User: What surface of this C40 family peptidase does the 64-residue minibinder cover?

Target: MTTTSSRVTTPTTGTDATRATTPAQAADASDVLAVAAKYVGVPYLYGGTTPTGFDCSGYVKYVYATLGISLPRTADQQMRATTQVPRSQARPGDLVSFVSGGRVYHNGIYAGNGMMYDAPKTGGFVSRRAIWTATVVYTRVSRS

Starting binder: QRRMSMNELLDRFSARQLRRAAREAGMNVAGVKDPEDVYEHLLNQYHQDGEDFYRRVLDFYRRL

In silico complex, binder last:
């Protein structure tokens, strides 16, 4: 008498193409953020544009230069050289420019979920941290 | 009832006074030559350090 109990294993195959994700778009955002993250811990230095020390726009300029994209030197020039996007459409890699009294006084690289990478201030270090105010402008670096 | 904004306070200073205000508030601006850059650094420091920084700058202004 042969009673063989076969376990019927139903493979839970999700859509495997979706699990592989969309590598091209993820690679673009991942490339910007990977370079941005590489320099966490670099001290803030006024006028700094290299990994020995950055100011806010020097850091942004350096990250994008590593990816072959030339940005101008100052935060105000960087905002004006890039395309404004609504906050609801901001995505990782966009620039975040901080404004007060009609002046751009700070910027960083948007990391998603209300976070950014920035070289913050005298006495600080490049870090990933929350955007602390709603009084910001999001802009997108042009690919073309 | 209404205090000056940081922008309004900073607008009261000459270029030389902006540099003095920055140094008195504990900032290193030795390499910063453009007064607009000094202004923007003070503004950045205020928006990150908050009211204690504002009061240090205001205290300097009151001694002029």
């Amino acid at each position: 008498m042969t009673t063989t109990s076969s376990r019927v294993t139903t493979p839970t195959t999700g859509t495997d193409a979706t699990r592989a994700t969309t590598p091209a778009q993820a690679a673009d955002a991942s490339d910007v953020l990977a370079v941005a993250a590489k320099y966490v811990g670099v001290p803030y230095l006024y006028g700094g544009t290299t990994p020995t020390g950055f100011d806010c726009s020097g850091y942004v300029k350096y990250v994008y230069a590593t990816l072959g994209i030339s940005l101008p030197r100052t935060a105000d020039q960087q905002m004006r050289a890039t395309t404004q996007v609504p906050r609801s459409q901001a995505r990782p890699g966009d620039l975040v420019s901080f404004v007060s009294g009609g002046r751009v006084y700070h910027n960083g690289i948007y990391a998603g979920n209300g976070m950014m990478y920035d070289a913050p201030k005298t006495g600080g270090f490049v870090s990933r941290r929350a955007i602390w105010t709603a009084t910001v402008v999001y802009t997108r670096v042009s690919r073309s | 009832q209404r205090r000056m904004s940081m922008n309004e306070l900073l607008d009261r200073f000459s270029a030389r006074q902006l540099r003095r205000a920055a140094r008195e508030a504990g900032m290193n601006v030795a390499g910063v030559k453009d007064p607009e850059d000094v202004y923007e650094h003070l503004l950045n420091q205020y928006h990150q350090d908050g009211e204690d920084f504002y009061r240090r700058v205001l205290d300097f202004y009151r001694r002029l």

Reply: Mainly through its third helix, it covers the target's Tyr46 loop, the strands spanning Ser100 to His106, and the loop around Lys121. All structures and outcomes here are computed, and none comes from an experiment.

User: What happens with arginine in place of the binder's Leu43?

Reply: Predicted binding is far weaker. This third-helix leucine rests against the target's Arg103 and Tyr105, whereas the variant has no reliable placement. Repulsion from Arg103 may contribute.

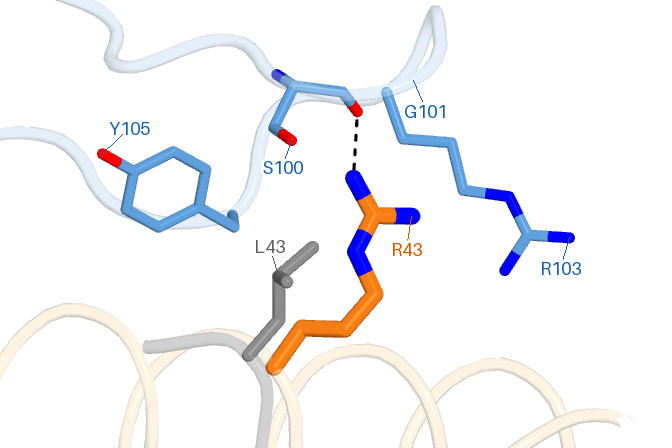
Arginine (orange) in place of Leu43 (gray), with target Arg103 and Tyr105 (blue). Here and below, any dashes link polar atoms that lie close in one sampled model; some don't hold up in repeat predictions, and the text doesn't count them.

User: And asparagine in place of Leu43?

Reply: It comes out behind in the prediction. Asparagine keeps the contact with target Tyr105 but loses Arg103, and binder Asp37 lets go of target Tyr46. Both mutations suggest that this position prefers a nonpolar side chain.

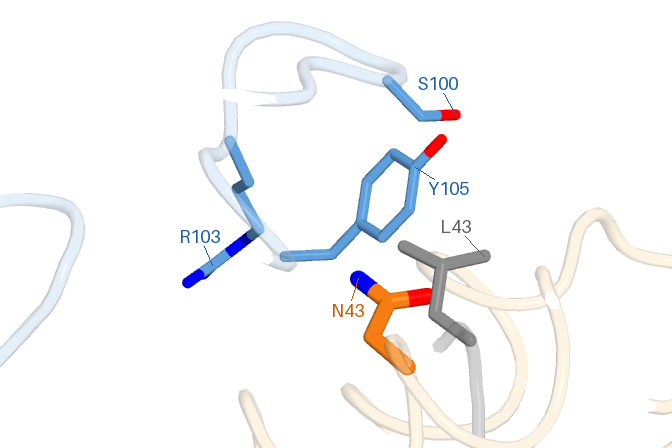
Asparagine in place of Leu43, with target Arg103 and Tyr105.

User: What about leucine in place of Asn7, in the first helix?

Reply: This is expected to be a weaker binder. Asparagine hydrogen-bonds to target Ser100, while leucine only grazes Ser100, Gly101 and Arg103, apparently gaining too little in exchange.

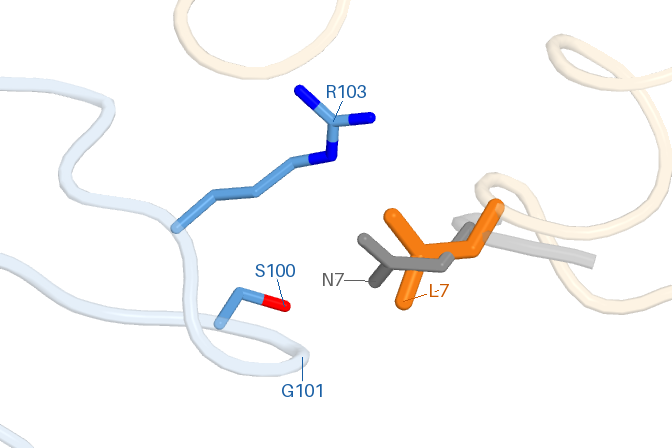
Leucine in place of Asn7, with target Ser100, Gly101 and Arg103.

User: Histidine in place of Glu40, in the third helix?

Reply: It falls far behind in the prediction, with no dependable binding arrangement. The glutamate only brushes target Arg103, Val104 and Tyr105, so its contacts don't explain the drop.

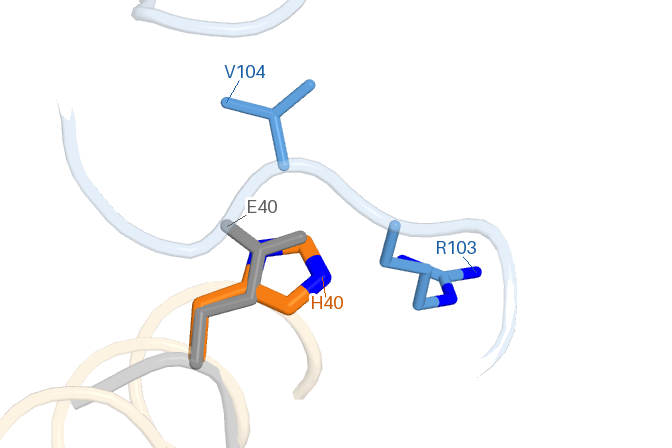
Histidine in place of Glu40, with target Arg103 and Val104.

User: How does tyrosine in place of Asn7 fare?

Reply: Predicted binding is much weaker. Asparagine's hydrogen bond to target Ser100 gives way to an uncertain complex. The ring may be too bulky here.

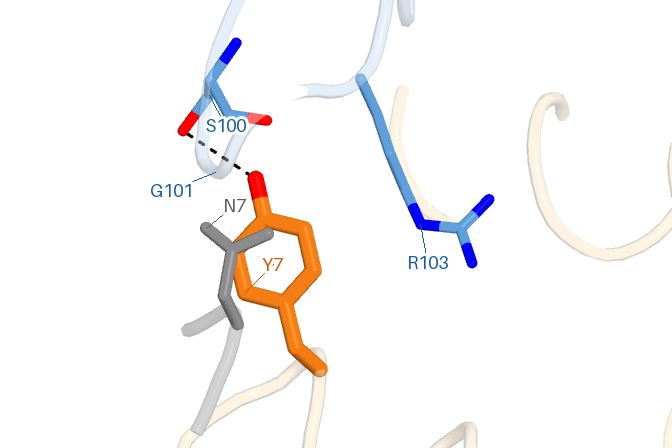
Tyrosine in place of Asn7, with target Ser100, Gly101 and Arg103.

User: Tryptophan in place of Gln48, in the third helix?

Reply: A much weaker binder is expected. Glutamine lies against target Pro120, Lys121 and Trp132, hydrogen-bonding to Arg129 and the Pro120 backbone. The variant cannot be placed reliably, perhaps because a large, rigid ring cannot reproduce those bonds.

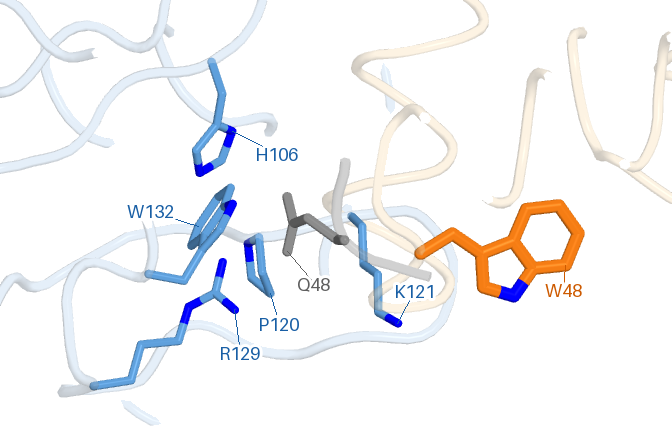
Tryptophan in place of Gln48, overlaid on the earlier pose, with target Pro120, Lys121, Arg129 and Trp132.

User: And phenylalanine in place of Gln48?

Reply: It also comes out far behind in the prediction, without a convincing placement. Its ring has no counterpart to glutamine's amide, which probably matters beside target Pro120 and Arg129.

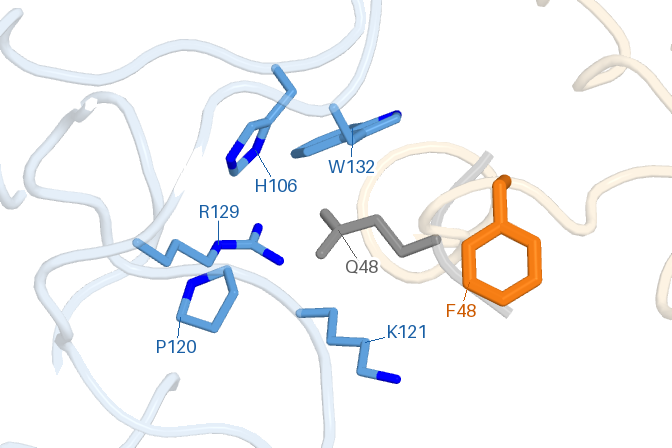
Phenylalanine in place of Gln48, overlaid on the earlier pose, with target Pro120, Lys121, Arg129 and Trp132.

User: What about isoleucine in place of Asn7?

Reply: Predicted binding is stronger, making this the best design so far. Isoleucine trades the hydrogen bond to target Ser100 for packing against Gly101 and Arg103. The binder shifts: its Asp11 forms a salt bridge with target Arg103, and its Met27 and Val29 meet target Tyr46 as its Asp37 leaves that ring. Since leucine is equally nonpolar, isoleucine's branching near the backbone may be what fits.

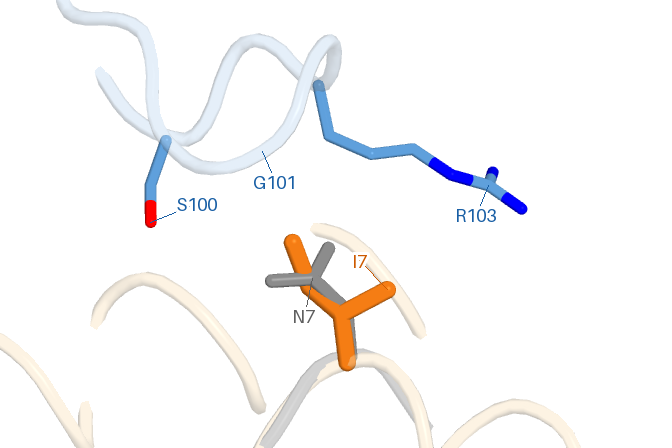
Isoleucine in place of Asn7, the old binder overlaid on the new pose, with target Ser100, Gly101 and Arg103.

User: Histidine in place of Asn44, in the third helix?

Reply: It comes out ahead in the prediction and is kept. Asparagine hydrogen-bonds to target His106 and the Tyr105 backbone. Histidine bonds to His106 and the Pro120 backbone, and nestles against Tyr105, His106 and Lys121. Its polar ring seems to bridge strand and loop.

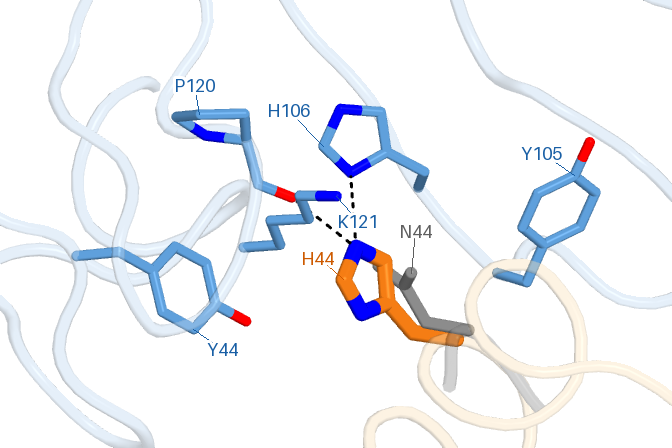
Histidine in place of Asn44, with target Tyr105, His106, Pro120 and Lys121.

User: And methionine in place of that His44?

Reply: Predicted binding becomes far weaker. Of histidine's contacts, methionine retains only target Tyr105. Both hydrogen bonds disappear, suggesting that nonpolar bulk alone is insufficient here.

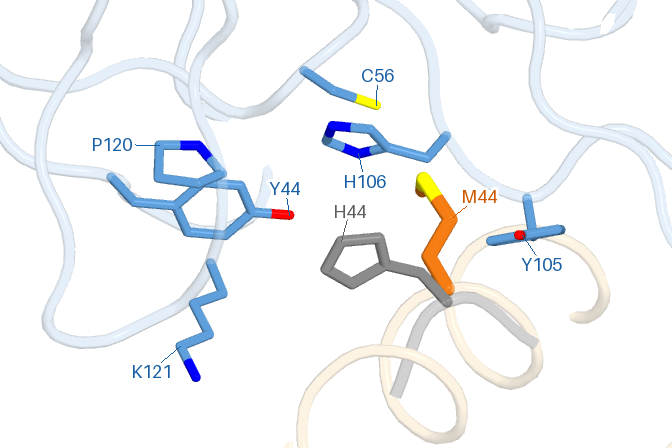
Methionine in place of His44, with target Tyr105, His106, Pro120 and Lys121.

User: What does asparagine in place of His41 do, on the same helix?

Reply: The variant is expected to be a stronger binder and becomes the best design so far. Like histidine, asparagine touches target Tyr46 and hydrogen-bonds to Asp55, but it adds a bond to the Gly47 backbone. The smaller amide may fit this loop more closely. Binder Glu40 also gains a hydrogen bond to target Ser57.

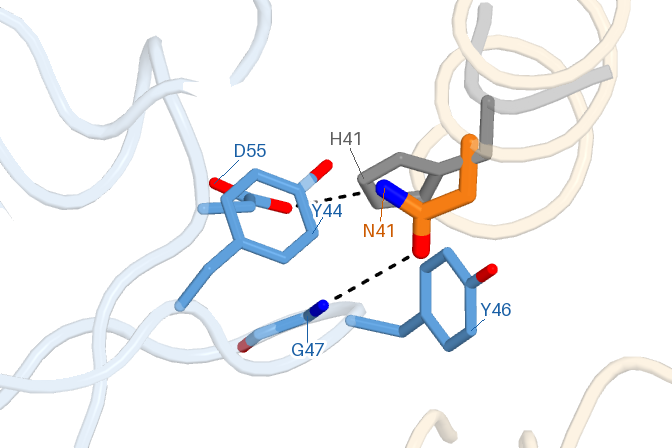
Asparagine in place of His41, with target Tyr46, Gly47 and Asp55.

User: Alanine in place of Met27, in a binder loop?

Reply: The prediction puts it far behind. Both residues touch target Tyr46, so no lost partner explains this. Alanine may simply cover less of the ring.

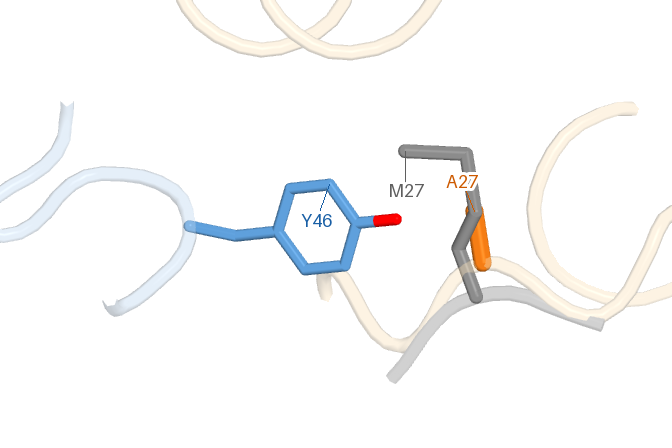
Alanine in place of Met27, with target Tyr46.

User: How about arginine in place of Gln48?

Reply: Predicted binding is much weaker. Glutamine now leans on target Lys121, while the variant finds no trustworthy fit. Like charges could repel, though the aromatic variants suggest that size also matters.

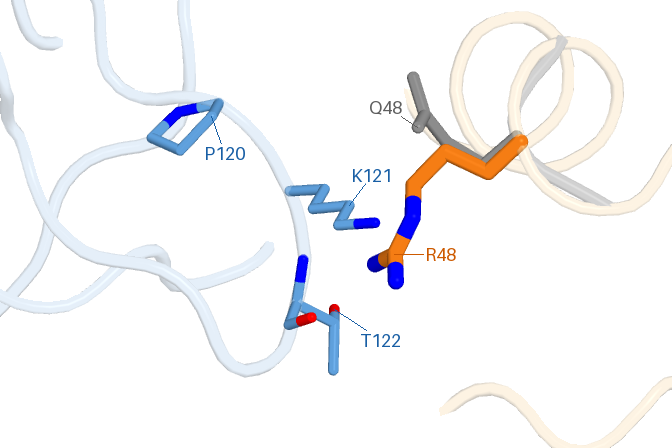
Arginine in place of Gln48, overlaid on the earlier pose, with target Pro120, Lys121 and Thr122.

User: Tryptophan in place of Val32, in the binder's loop?

Reply: This is expected to be a far weaker binder. Tryptophan touches target Tyr46 and Gly47 as valine does, but seems to dislodge other residues. Binder Val29 loses target Tyr46, and binder Glu40 and Asn41 lose their hydrogen bonds to target Ser57 and Gly47, respectively.

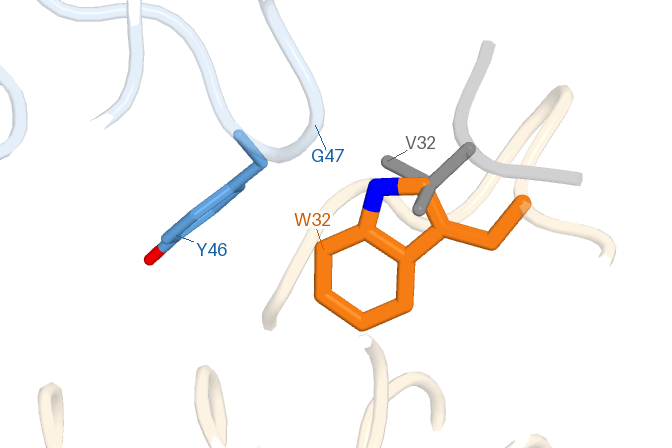
Tryptophan in place of Val32, with target Tyr46 and Gly47.

User: Valine in place of Asp37, in the third helix?

Reply: It comes out ahead in the prediction, and the mutation is carried forward. Valine still rests against target Arg73, though aspartate's salt bridge to it is gone. The contacts don't readily explain the gain, but removing a negative charge near target Asp55 may help.

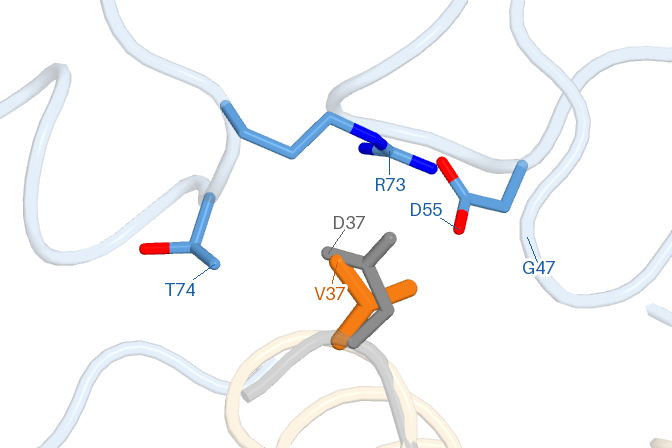
Valine in place of Asp37, with target Asp55 and Arg73.

User: And threonine in place of Asn28, in the binder's loop?

Reply: Predicted binding is weaker. Either residue only skims target Tyr46, so the effect looks indirect. Binder Gln45 loses its hold on Tyr46, and binder Asn41 swaps its hydrogen bond with target Gly47 for one with target Tyr44.

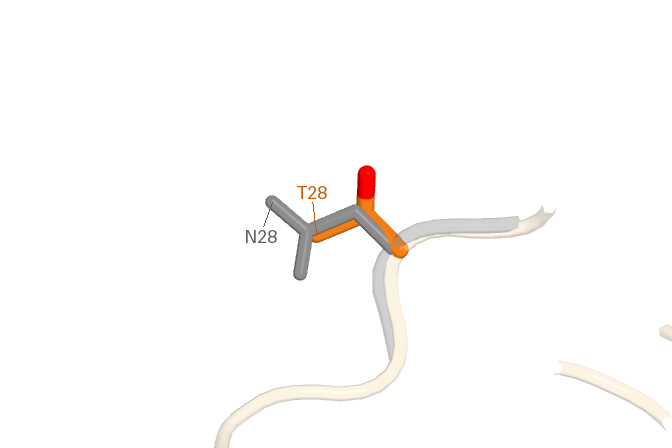
Threonine in place of Asn28, with no target residue near enough to show.

User: Which design is best overall?

Reply: The one combining Ile7, Val37, Asn41 and His44. Its predicted binding is far stronger than the starting design's, and its interface is modelled with confidence.

Final binder: QRRMSMIELLDRFSARQLRRAAREAGMNVAGVKDPEVVYENLLHQYHQDGEDFYRRVLDFYRRL

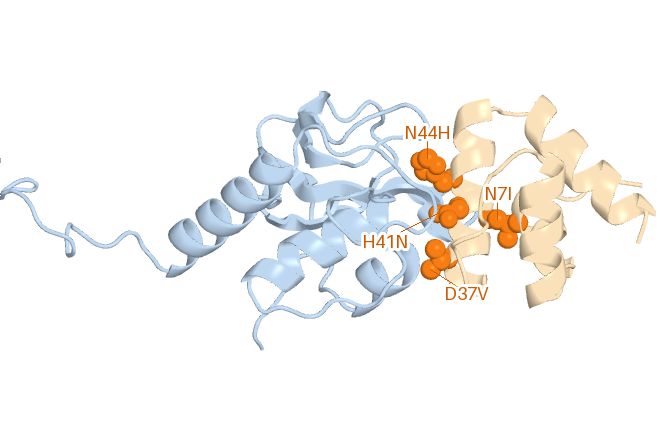
The final complex, with the target pale blue, the binder pale orange and the mutated side chains as orange spheres.

User: What does this target want from a binder?

Reply: The predictions favor hydrogen-bonding side chains along the binder's third helix. Asn41 suits target Gly47 and Asp55, His44 links target Tyr44, His106 and Pro120, and Glu40 reaches target Ser57 and Ala75. Glutamine is preferred at position 48, beside target Lys121.

Around these, they favor nonpolar side chains of the right shape: Ile7 against target Gly101 and Arg103, Leu43 against target Tyr105, Val37 against target Arg73, and Met27, Val29 and Val32 around target Tyr46.

They disfavor arginine at binder positions 43 and 48, bulky aromatics at 7, 32 and 48, histidine at 40, shortening Met27, and giving up the hydrogen bonds at 44. Even similar side chains can differ, as leucine and isoleucine do at position 7.